# Tuning a nanobody against a small acidic protein, one substitution at a time

The target is a DUF551 domain-containing protein from Peptoclostridium, and the chain used here may be only one domain of it. The binder is a nanobody, a single antibody domain that reaches its target mostly through three loops, CDR1, CDR2 and CDR3.

Target sequence: MKTWEMIKAFSENPNLVFINKRLEEDEPSLRLKFMEGILVWTKDGKHPYDSEFTISKRVLNDEWIPEEE

Starting nanobody: QVQLVESGGGSVQAGGSLRLSCAASGQTLSTWTVGWFRQAPGKEREGVAALRPLVDKTYYADSVKGRFTVSLDNAKNTVYLQMNSLKPEDTALYYCAASSNLRRPPLRPESYDYWGQGTQVTVSA

Folding the sequences together gives this model.
Amino acid sequence: MKTWEMIKAFSENPNLVFINKRLEEDEPSLRLKFMEGILVWTKDGKHPYDSEFTISKRVLNDEWIPEEE
Amino acid sequence: QVQLVESGGGSVQAGGSLRLSCAASGQTLSTWTVGWFRQAPGKEREGVAALRPLVDKTYYADSVKGRFTVSLDNAKNTVYLQMNSLKPEDTALYYCAASSNLRRPPLRPESYDYWGQGTQVTVSA
């Protein structure tokens, strides 16, 4: 789904976890989720990885996949 | 908070069809996992079918695959279970369940936080 659809999905269900299609090849464990009310990148589902999620022109055109198990 | 209300249960002869409905209020189900479960007297509750609309995936128990179809009407916030080619062993109390967590096994009762009251399905030989 597109970034705007991902944001809409998060507003409906903040328990979702997403994979970024562009970043998946280089960072296969990288996920986007809420932690303590803030969108963060994480590699282990438990700790923030690197820094804040930010919206750039590139990110606006990204595609995202909801994570399942 | 989510409230789930099942309807559409009843009595039917073997080979017949029924459609169950699960109307949800409080949350939109389009980003959730929704499951159908059943419990016959003296048996444990078992997963029948589940739907994850956000990823367009459906899940079925082997015993119902090819006979049952789960679907969502987003506008009515209602999930359906179409039951065809019904057998006496399909006789049970059928439950609708929902979870906001897409990372849990979809046919396990433990994966679900919200449950309906159930609707009875009786299939005569």
């Amino acid at each position: 789904m597109k970034t705007w659809e991902m944001i809409k999905a998060f507003s409906e269900n903040p328990n979702l976890v997403f994979i970024n299609k562009r970043l998946e090849e280089d960072e296969p464990s990288l996920r986007l989720k809420f932690m303590e009310g803030i969108l963060v990148w994480t590699k282990d589902g438990k700790h923030p990885y690197d820094s804040e999620f930010t919206i750039s022109k590139r990110v606006l055109n990204d595609e995202w996949i909801p994570e399942e198990e | 908070q989510v409230q789930l209300v099942e309807s559409g249960g009843g009595s039917v002869q073997a080979g017949g069809s029924l459609r169950l409905s699960c109307a949800a209020s409080g949350q939109t189900l389009s980003t959730w996992t929704v499951g159908w479960f059943r419990q016959a007297p003296g048996k444990e509750r078992e997963g029948v079918a589940a739907l994850r609309p956000l990823v367009d995936k459906t899940y079925y128990a082997d015993s119902v695959k090819g006979r049952f179809t789960v679907s969502l009407d987003n506008a009515k916030n209602t999930v359906y279970l179409q039951m065809n080619s019904l057998k006496p062993e399909d006789t049970a109390l059928y439950y609708c369940a929902a979870s906001s967590n897409l990372r849990r096994p979809p046919l396990r009762p433990e994966s679900y936080d919200y449950w309906g009251q159930g609707t009875q399905v009786t299939v005569s030989a």

Residues are numbered sequentially along each chain, not by an antibody scheme. In the starting model, CDR1 places Thr31 against the target's Ala9 and Glu12, on a helix, with a backbone hydrogen bond to Asn13 just beyond it. CDR2 brings Leu54 to a greasy patch formed by the target's Met1, Leu16 and Pro66, while Arg52, Val55, Lys57 and Tyr59 gather around Glu68. CDR3 supplies Ser100, which hydrogen-bonds to Asn13 and Asn15, Leu102, which rests on Leu16, and Arg103, which lies across Val17 and the acidic run Glu67, Glu68 and Glu69.

All of this is computed: a structure prediction model's interface score, not a laboratory assay, decides how each mutant is labelled. Each mutant is built on the running best and replaces it only if predicted to be better.

## Thr31Gln with Leu102Arg

This mutant changes CDR1 and CDR3 together. Predicted affinity for the Thr31Gln and Leu102Arg variant goes down sharply. Thr31 had sat on the target's Ala9 and Glu12, and Leu102 on its Leu16; with both replaced, the model no longer settles on a trustworthy placement. Putting a charged arginine where leucine met a greasy residue may hurt, but the pair cannot be separated here. The starting design remains the running best.

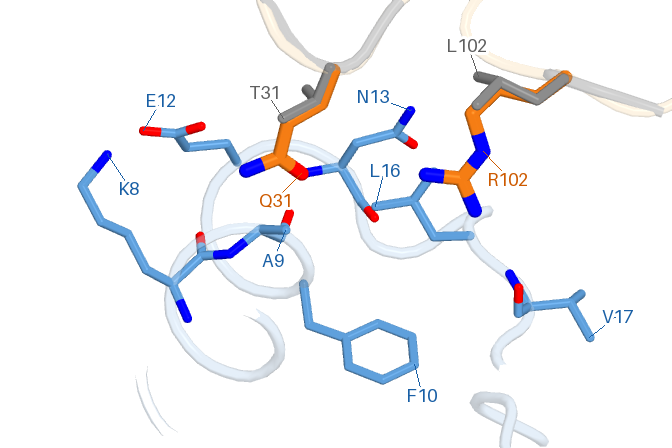
Thr31Gln and Leu102Arg laid onto the earlier pose, old side chains in gray, new ones in orange, and target residues including Ala9, Glu12, Asn13 and Leu16 in blue. Throughout, dashed lines are the polar contacts of just the one model drawn; the discussion ignores those that don't recur across predictions.

## Leu54Phe with Arg103Leu

The next mutant joins a CDR2 substitution to one in CDR3. As long as Leu54Phe and Arg103Leu are included together, the binder is predicted to underperform the running best by a wide margin. Leu54 had filled the patch of Met1, Leu16 and Pro66, and Arg103 had covered Val17 and the three glutamates. No reliable pose survives the double change. Losing a positive charge beside so much negative charge is a plausible contributor, though Leu54Phe may share the blame. Neither substitution is kept.

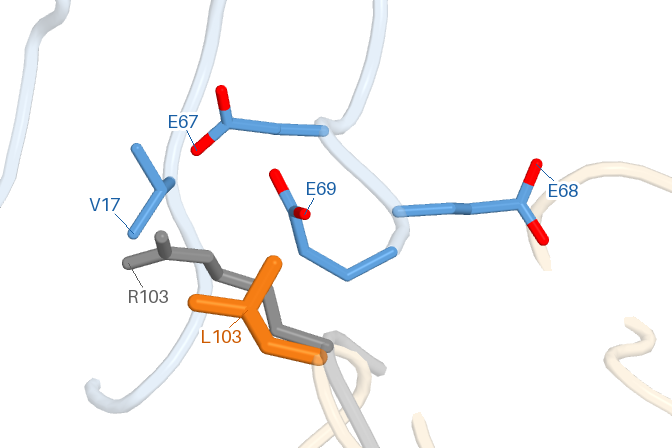
Arg103Leu laid onto the earlier pose, beside the target's Val17, Glu67, Glu68 and Glu69.

## Val55Thr

Position 55 lies in CDR2, against the target's Pro66 and Glu68. Val55Thr is predicted to be favorable for binding. Threonine keeps the valine's contact with both residues and adds a hydrogen bond to Glu68. The likely reason is polarity: the two side chains are similar in size, but only threonine can hydrogen-bond to the glutamate. Thr55 is carried forward into the new running best.

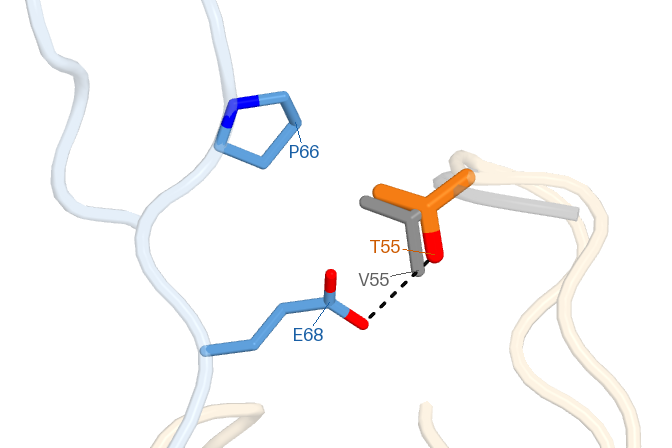
Val55Thr in CDR2, next to the target's Pro66 and Glu68.

## Ser100Asn

Ser100, in CDR3, makes a backbone hydrogen bond to the target's Asn13 and another hydrogen bond to Asn15. Predicted affinity for the Ser100Asn variant stays about the same. Asn100 retains both links, adds a backbone hydrogen bond to Asn15 and rests against that residue too. The extra contact brings no predicted gain, perhaps because serine already meets the polar needs of this spot. Ser100 stays.

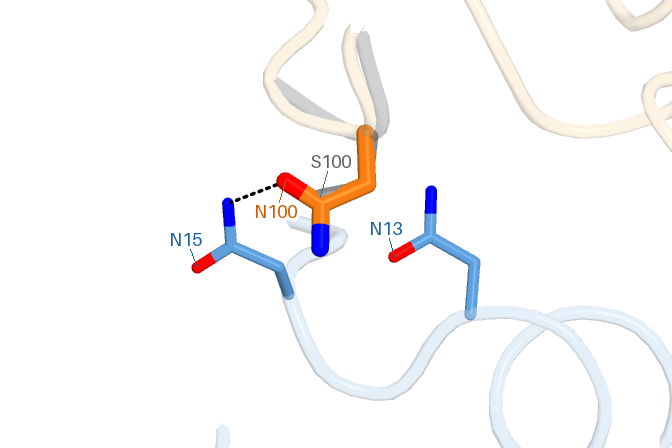
Ser100Asn in CDR3, facing the target's Asn13 and Asn15.

## Thr31Asn

This mutant returns to CDR1, changing Thr31 alone. As long as Thr31Asn is included, the binder is expected to fall far short of the running best. The threonine's contacts with Ala9 and Glu12, and its backbone hydrogen bond to Asn13, are no longer modelled with any confidence. Asparagine is also polar, so polarity alone does not preserve the fit; its larger size may be the trouble. Thr31 is retained.

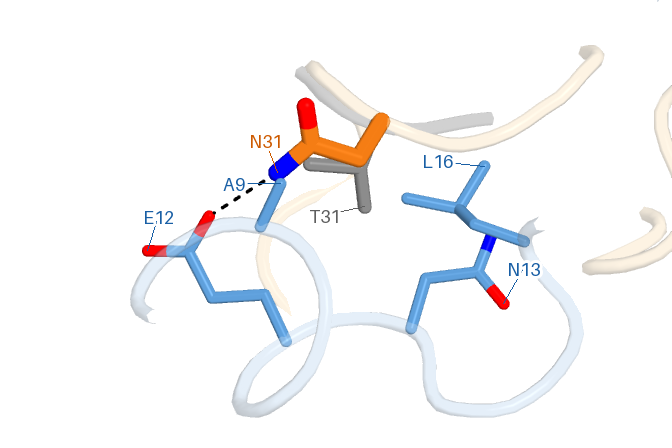
Thr31Asn in CDR1, near the target's Ala9, Glu12, Asn13 and Leu16.

## Gln27Lys

Gln27 lies at the edge of the interface, in CDR1, where it only grazes the target's Glu12. Gln27Lys is predicted to be neutral for binding. A lysine might be expected to welcome a glutamate nearby, yet Lys27 forms no lasting contact with the target. Opposite charge seems to count for little unless the side chain actually engages its partner. The running best keeps Gln27.

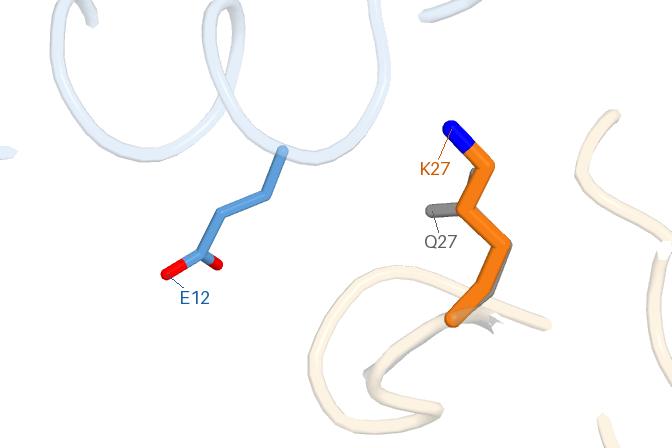
Gln27Lys in CDR1, with the target's Glu12.

## Gln27Glu

The same position now receives the opposite charge. Predicted affinity for the Gln27Glu variant stays about the same. Glu27 has the same glancing contact with the target's Glu12 that glutamine had. Two negative charges should repel, but at so marginal a contact the effect appears too small to register. Gln27 remains in place.

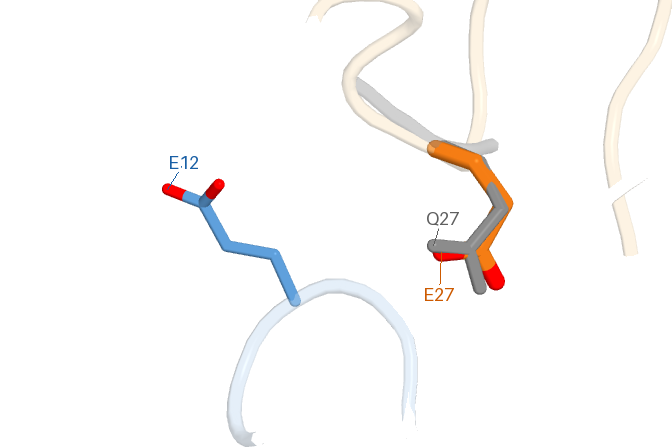
Gln27Glu in CDR1, with the target's Glu12.

## Arg52Ile

In the running best, Arg52 of CDR2 forms salt bridges with the target's Glu68 and Glu69. As long as Arg52Ile is included, the binder is predicted to track the running best closely. Isoleucine cannot form those salt bridges and simply leans on Glu68, while the binder's Pro105 picks up contact with Glu69. The new contacts may partly compensate, and other binder residues still engage Glu68. The substitution is not adopted, so Arg52 stays.

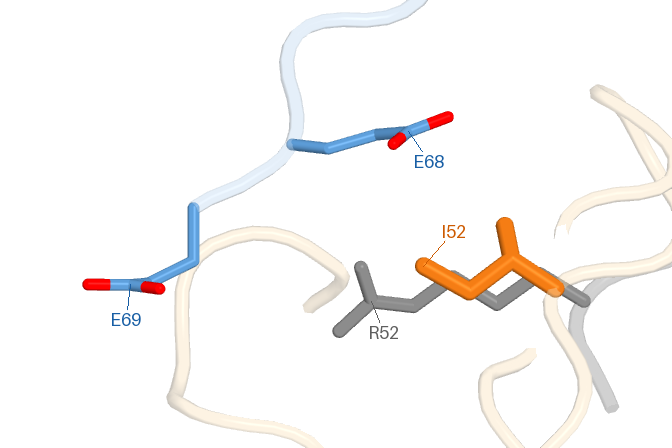
Arg52Ile in CDR2, beside the target's Glu68 and Glu69.

## Leu102Phe

Leu102 of CDR3 rests on the target's Leu16, and its backbone pairs with the backbone of Glu69. Leu102Phe is predicted to be strongly unfavorable for binding. Phenylalanine is also greasy, yet the model finds no dependable pose for it. That suggests a limit on size as well as a taste for hydrophobic character: the aromatic ring is bulkier than leucine. Leu102 is kept.

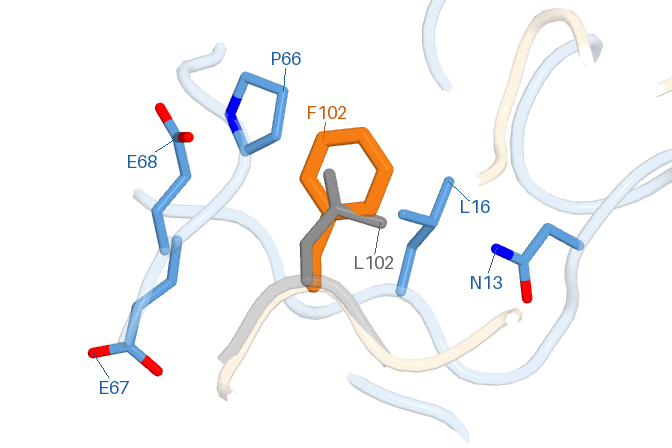
Leu102Phe in CDR3, near target residues including Leu16, Pro66, Glu67 and Glu68.

## Tyr59Arg

Tyr59, in CDR2, hydrogen-bonds to the target's Glu68. Predicted affinity for the Tyr59Arg variant stays about the same. Despite its positive charge, Arg59 makes no steady contact with the target. Elsewhere, Arg52 loses its salt bridge with Glu69 and Arg103 its packing against Glu68. Those losses would suggest a weaker binder, so the contacts do not explain the level result. Tyr59 stays.

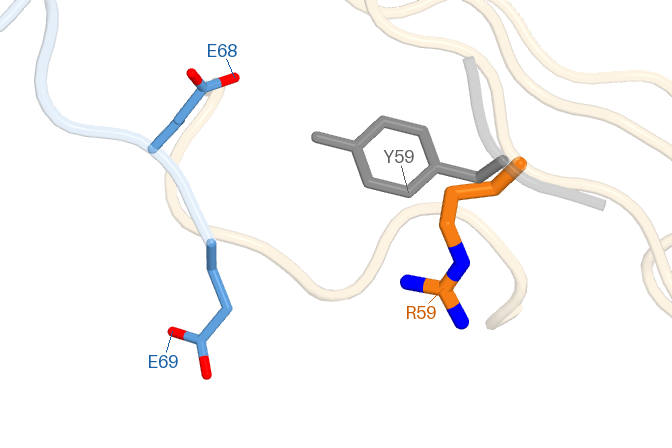
Tyr59Arg in CDR2, near the target's Glu68 and Glu69.

## Ser30Arg

Ser30 sits in CDR1, beside Thr31, and has only a faint contact with the target's Glu12. As long as Ser30Arg is included, the binder is predicted to outbind the running best. Arg30 forms a salt bridge with Glu12, and the neighboring Thr28 now rests on that glutamate as well. The arginine also comes close to the target's Lys8, a like charge that should be unhelpful, but the attraction to Glu12 probably outweighs it. Arg30 joins Thr55 in the running best.

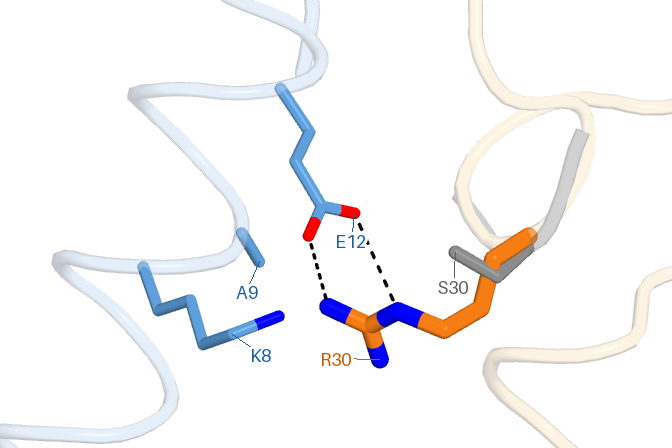
Ser30Arg in CDR1, between the target's Lys8 and Glu12, with Ala9 nearby.

## Thr55Arg

This mutant replaces the Thr55 carried forward earlier. Thr55Arg is predicted to be strongly unfavorable for binding. Taken alone, Arg55 looks well connected: it touches the target's Ile65, Pro66 and Glu68, forms a salt bridge with Glu68 and hydrogen-bonds to the backbone of Pro66. But Leu54 loses its contact with Pro66, Leu102 its backbone pairing with Glu69, and Arg103 its hydrogen bond to the backbone of Asn15. The much larger side chain may be disturbing its neighbors. Thr55 remains.

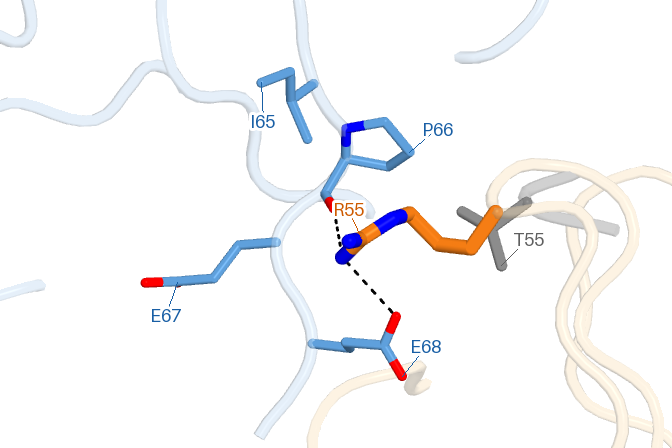
Thr55Arg in CDR2, near the target's Ile65, Pro66, Glu67 and Glu68.

## Val34Leu with Arg104Lys

Here a CDR1 substitution is paired with one in CDR3. Predicted affinity for the Val34Leu and Arg104Lys variant goes up. Position 34 has no steady contact with the target before or after, and position 104 merely brushes Glu69 in both cases, with its positive charge conserved. Elsewhere, Gln27 gains a hydrogen bond to the backbone of Glu12 while Thr28 loses its packing there. These small shifts do not clearly explain the gain, nor show which substitution matters. Both Leu34 and Lys104 are carried forward.

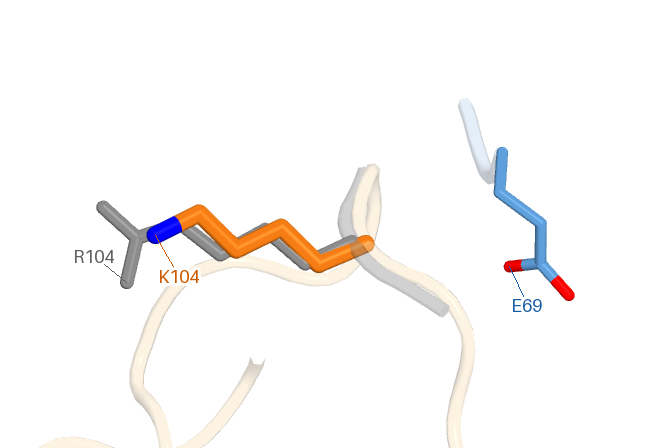
Arg104Lys in CDR3, near the target's Glu69.

## Thr31Ile

Thr31 is changed again, this time to a purely greasy side chain. As long as Thr31Ile is included, the binder is predicted to underperform the running best badly. The threonine's modelled place against Ala9 and Glu12, with its backbone bond to Asn13, gives way to an uncertain pose. Isoleucine is larger than threonine and lacks its polar group, and either difference could matter. The running best keeps Thr31.

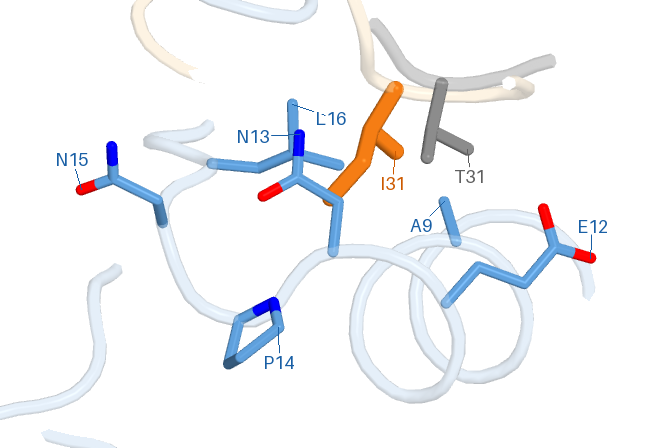
Thr31Ile laid onto the earlier pose, near target residues including Ala9, Glu12, Asn13 and Leu16.

## Pro106Met

Pro106, late in CDR3, just grazes the target's Glu69. Pro106Met is predicted to be strongly unfavorable for binding. Met106 loses that slight touch, and the wider interface rearranges. Thr31 reaches Leu16, Asn101 hydrogen-bonds to Asn15, and Lys104 hydrogen-bonds to the backbone of Glu69. In exchange, Gln27 loses its bond to the backbone of Glu12, Arg52 its salt bridge with Glu69, and Leu54 its contact with Ala9. This mixed picture does not account for so large a drop. Pro106 stays.

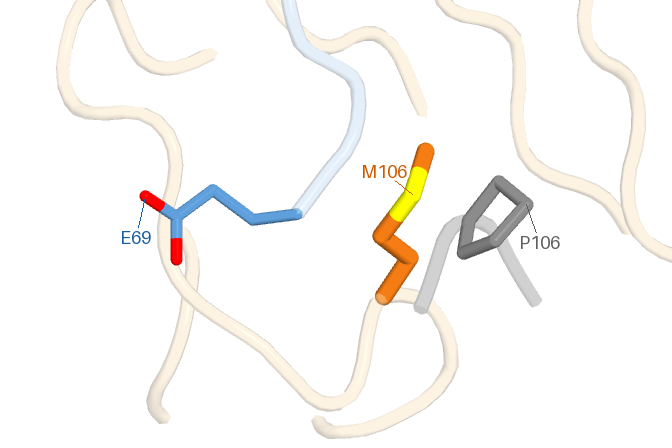
Pro106Met in CDR3, near the target's Glu69.

## Arg103His

Arg103 of CDR3 lies against the target's Val17, Glu67 and Glu68 and hydrogen-bonds to the backbone of Asn15. Predicted affinity for the Arg103His variant goes down sharply. His103 still covers Val17 and the glutamates and hydrogen-bonds to Glu67, but the link to Asn15 disappears, as does Arg52's salt bridge with Glu69. Histidine is smaller and mostly uncharged at neutral pH, so it is probably a poorer match for this acidic surface. Arg103 is retained.

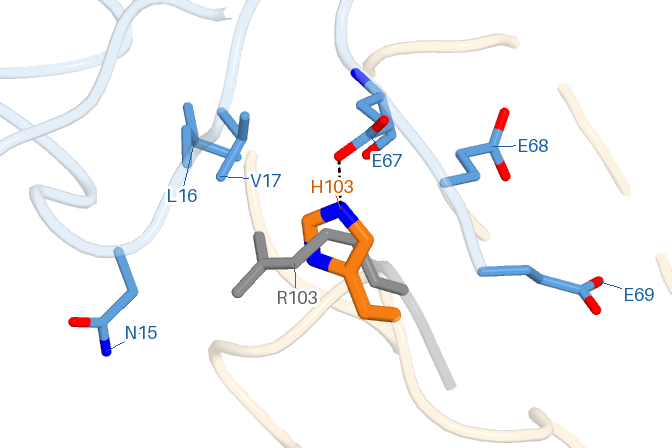
Arg103His in CDR3, near target residues including Asn15, Val17, Glu67, Glu68 and Glu69.

## Thr31Leu

The last mutant places leucine at position 31. As long as Thr31Leu is included, the binder is predicted to trail the running best by a wide margin. Once more, the contacts with Ala9, Glu12 and Asn13 are replaced by a pose the model cannot support. Leucine, like the other replacements seen here, is bulkier than threonine, which fits the idea of a tight site. Thr31 stays.

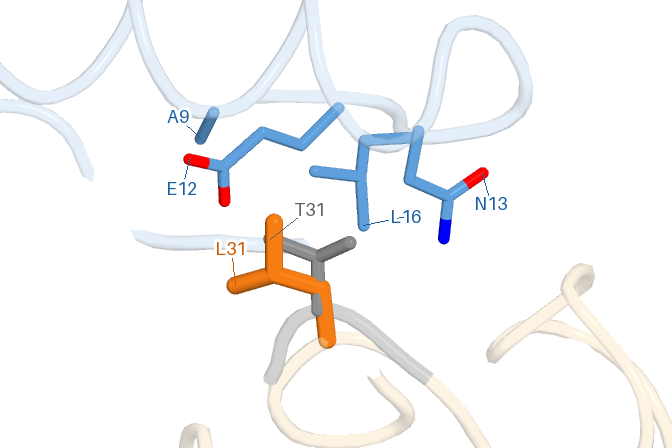
Thr31Leu in CDR1, near the target's Ala9, Glu12, Asn13 and Leu16.

## The final design

The overall best carries Ser30Arg, Val34Leu, Val55Thr and Arg104Lys. It is predicted to be far better than the starting design, though confidence in its modelled interface is only moderate.

Final nanobody: QVQLVESGGGSVQAGGSLRLSCAASGQTLRTWTLGWFRQAPGKEREGVAALRPLTDKTYYADSVKGRFTVSLDNAKNTVYLQMNSLKPEDTALYYCAASSNLRKPPLRPESYDYWGQGTQVTVSA

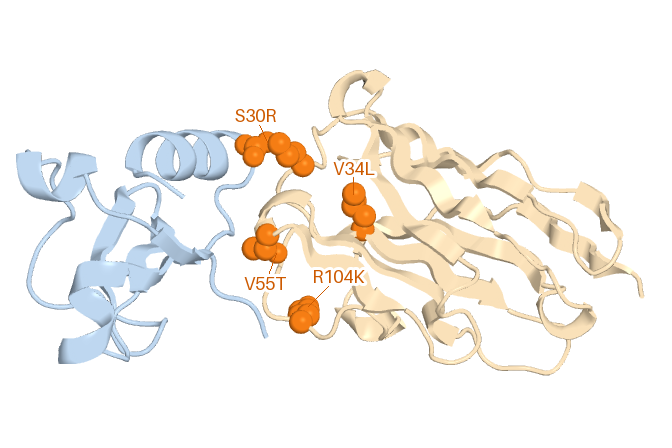
The whole final complex, with the target in pale blue, the binder in pale orange, and the side chains that differ from the start shown as orange spheres.

## What this target wants from a binder

The predictions favor a binder that combines a close fit with well-placed positive charge. In CDR1, position 31 wants a small threonine against the target's Ala9 and Glu12; every larger side chain tried there coincided with a steep predicted loss, although glutamine was tested only alongside another change. Next to it, arginine at position 30 is favored for its salt bridge with Glu12.

In CDR2, position 55 wants something compact and polar: threonine hydrogen-bonds to Glu68, while arginine gains contacts of its own but appears to cost its neighbors theirs. Leu54 supplies greasy contact with Met1, Ala9, Leu16 and Pro66, but its one replacement came paired with another, so its tolerance is unknown. Arg52 and Tyr59 both touch the acidic patch, yet the single replacements tried there were predicted to be neutral.

In CDR3, position 102 favors leucine, greasy but not too large, over Leu16. Position 103 favors arginine across Val17 and the glutamates; histidine alone was predicted to be much worse, and leucine was too, within a pair. Ser100 already serves Asn13 and Asn15 well, and Pro106 is best left alone, for reasons the contacts do not reveal.

The things to avoid are bulk at positions 31, 55 and 102, and the loss of positive charge at 103. More contact is not automatically better: a new side chain must also leave its neighbors' contacts intact.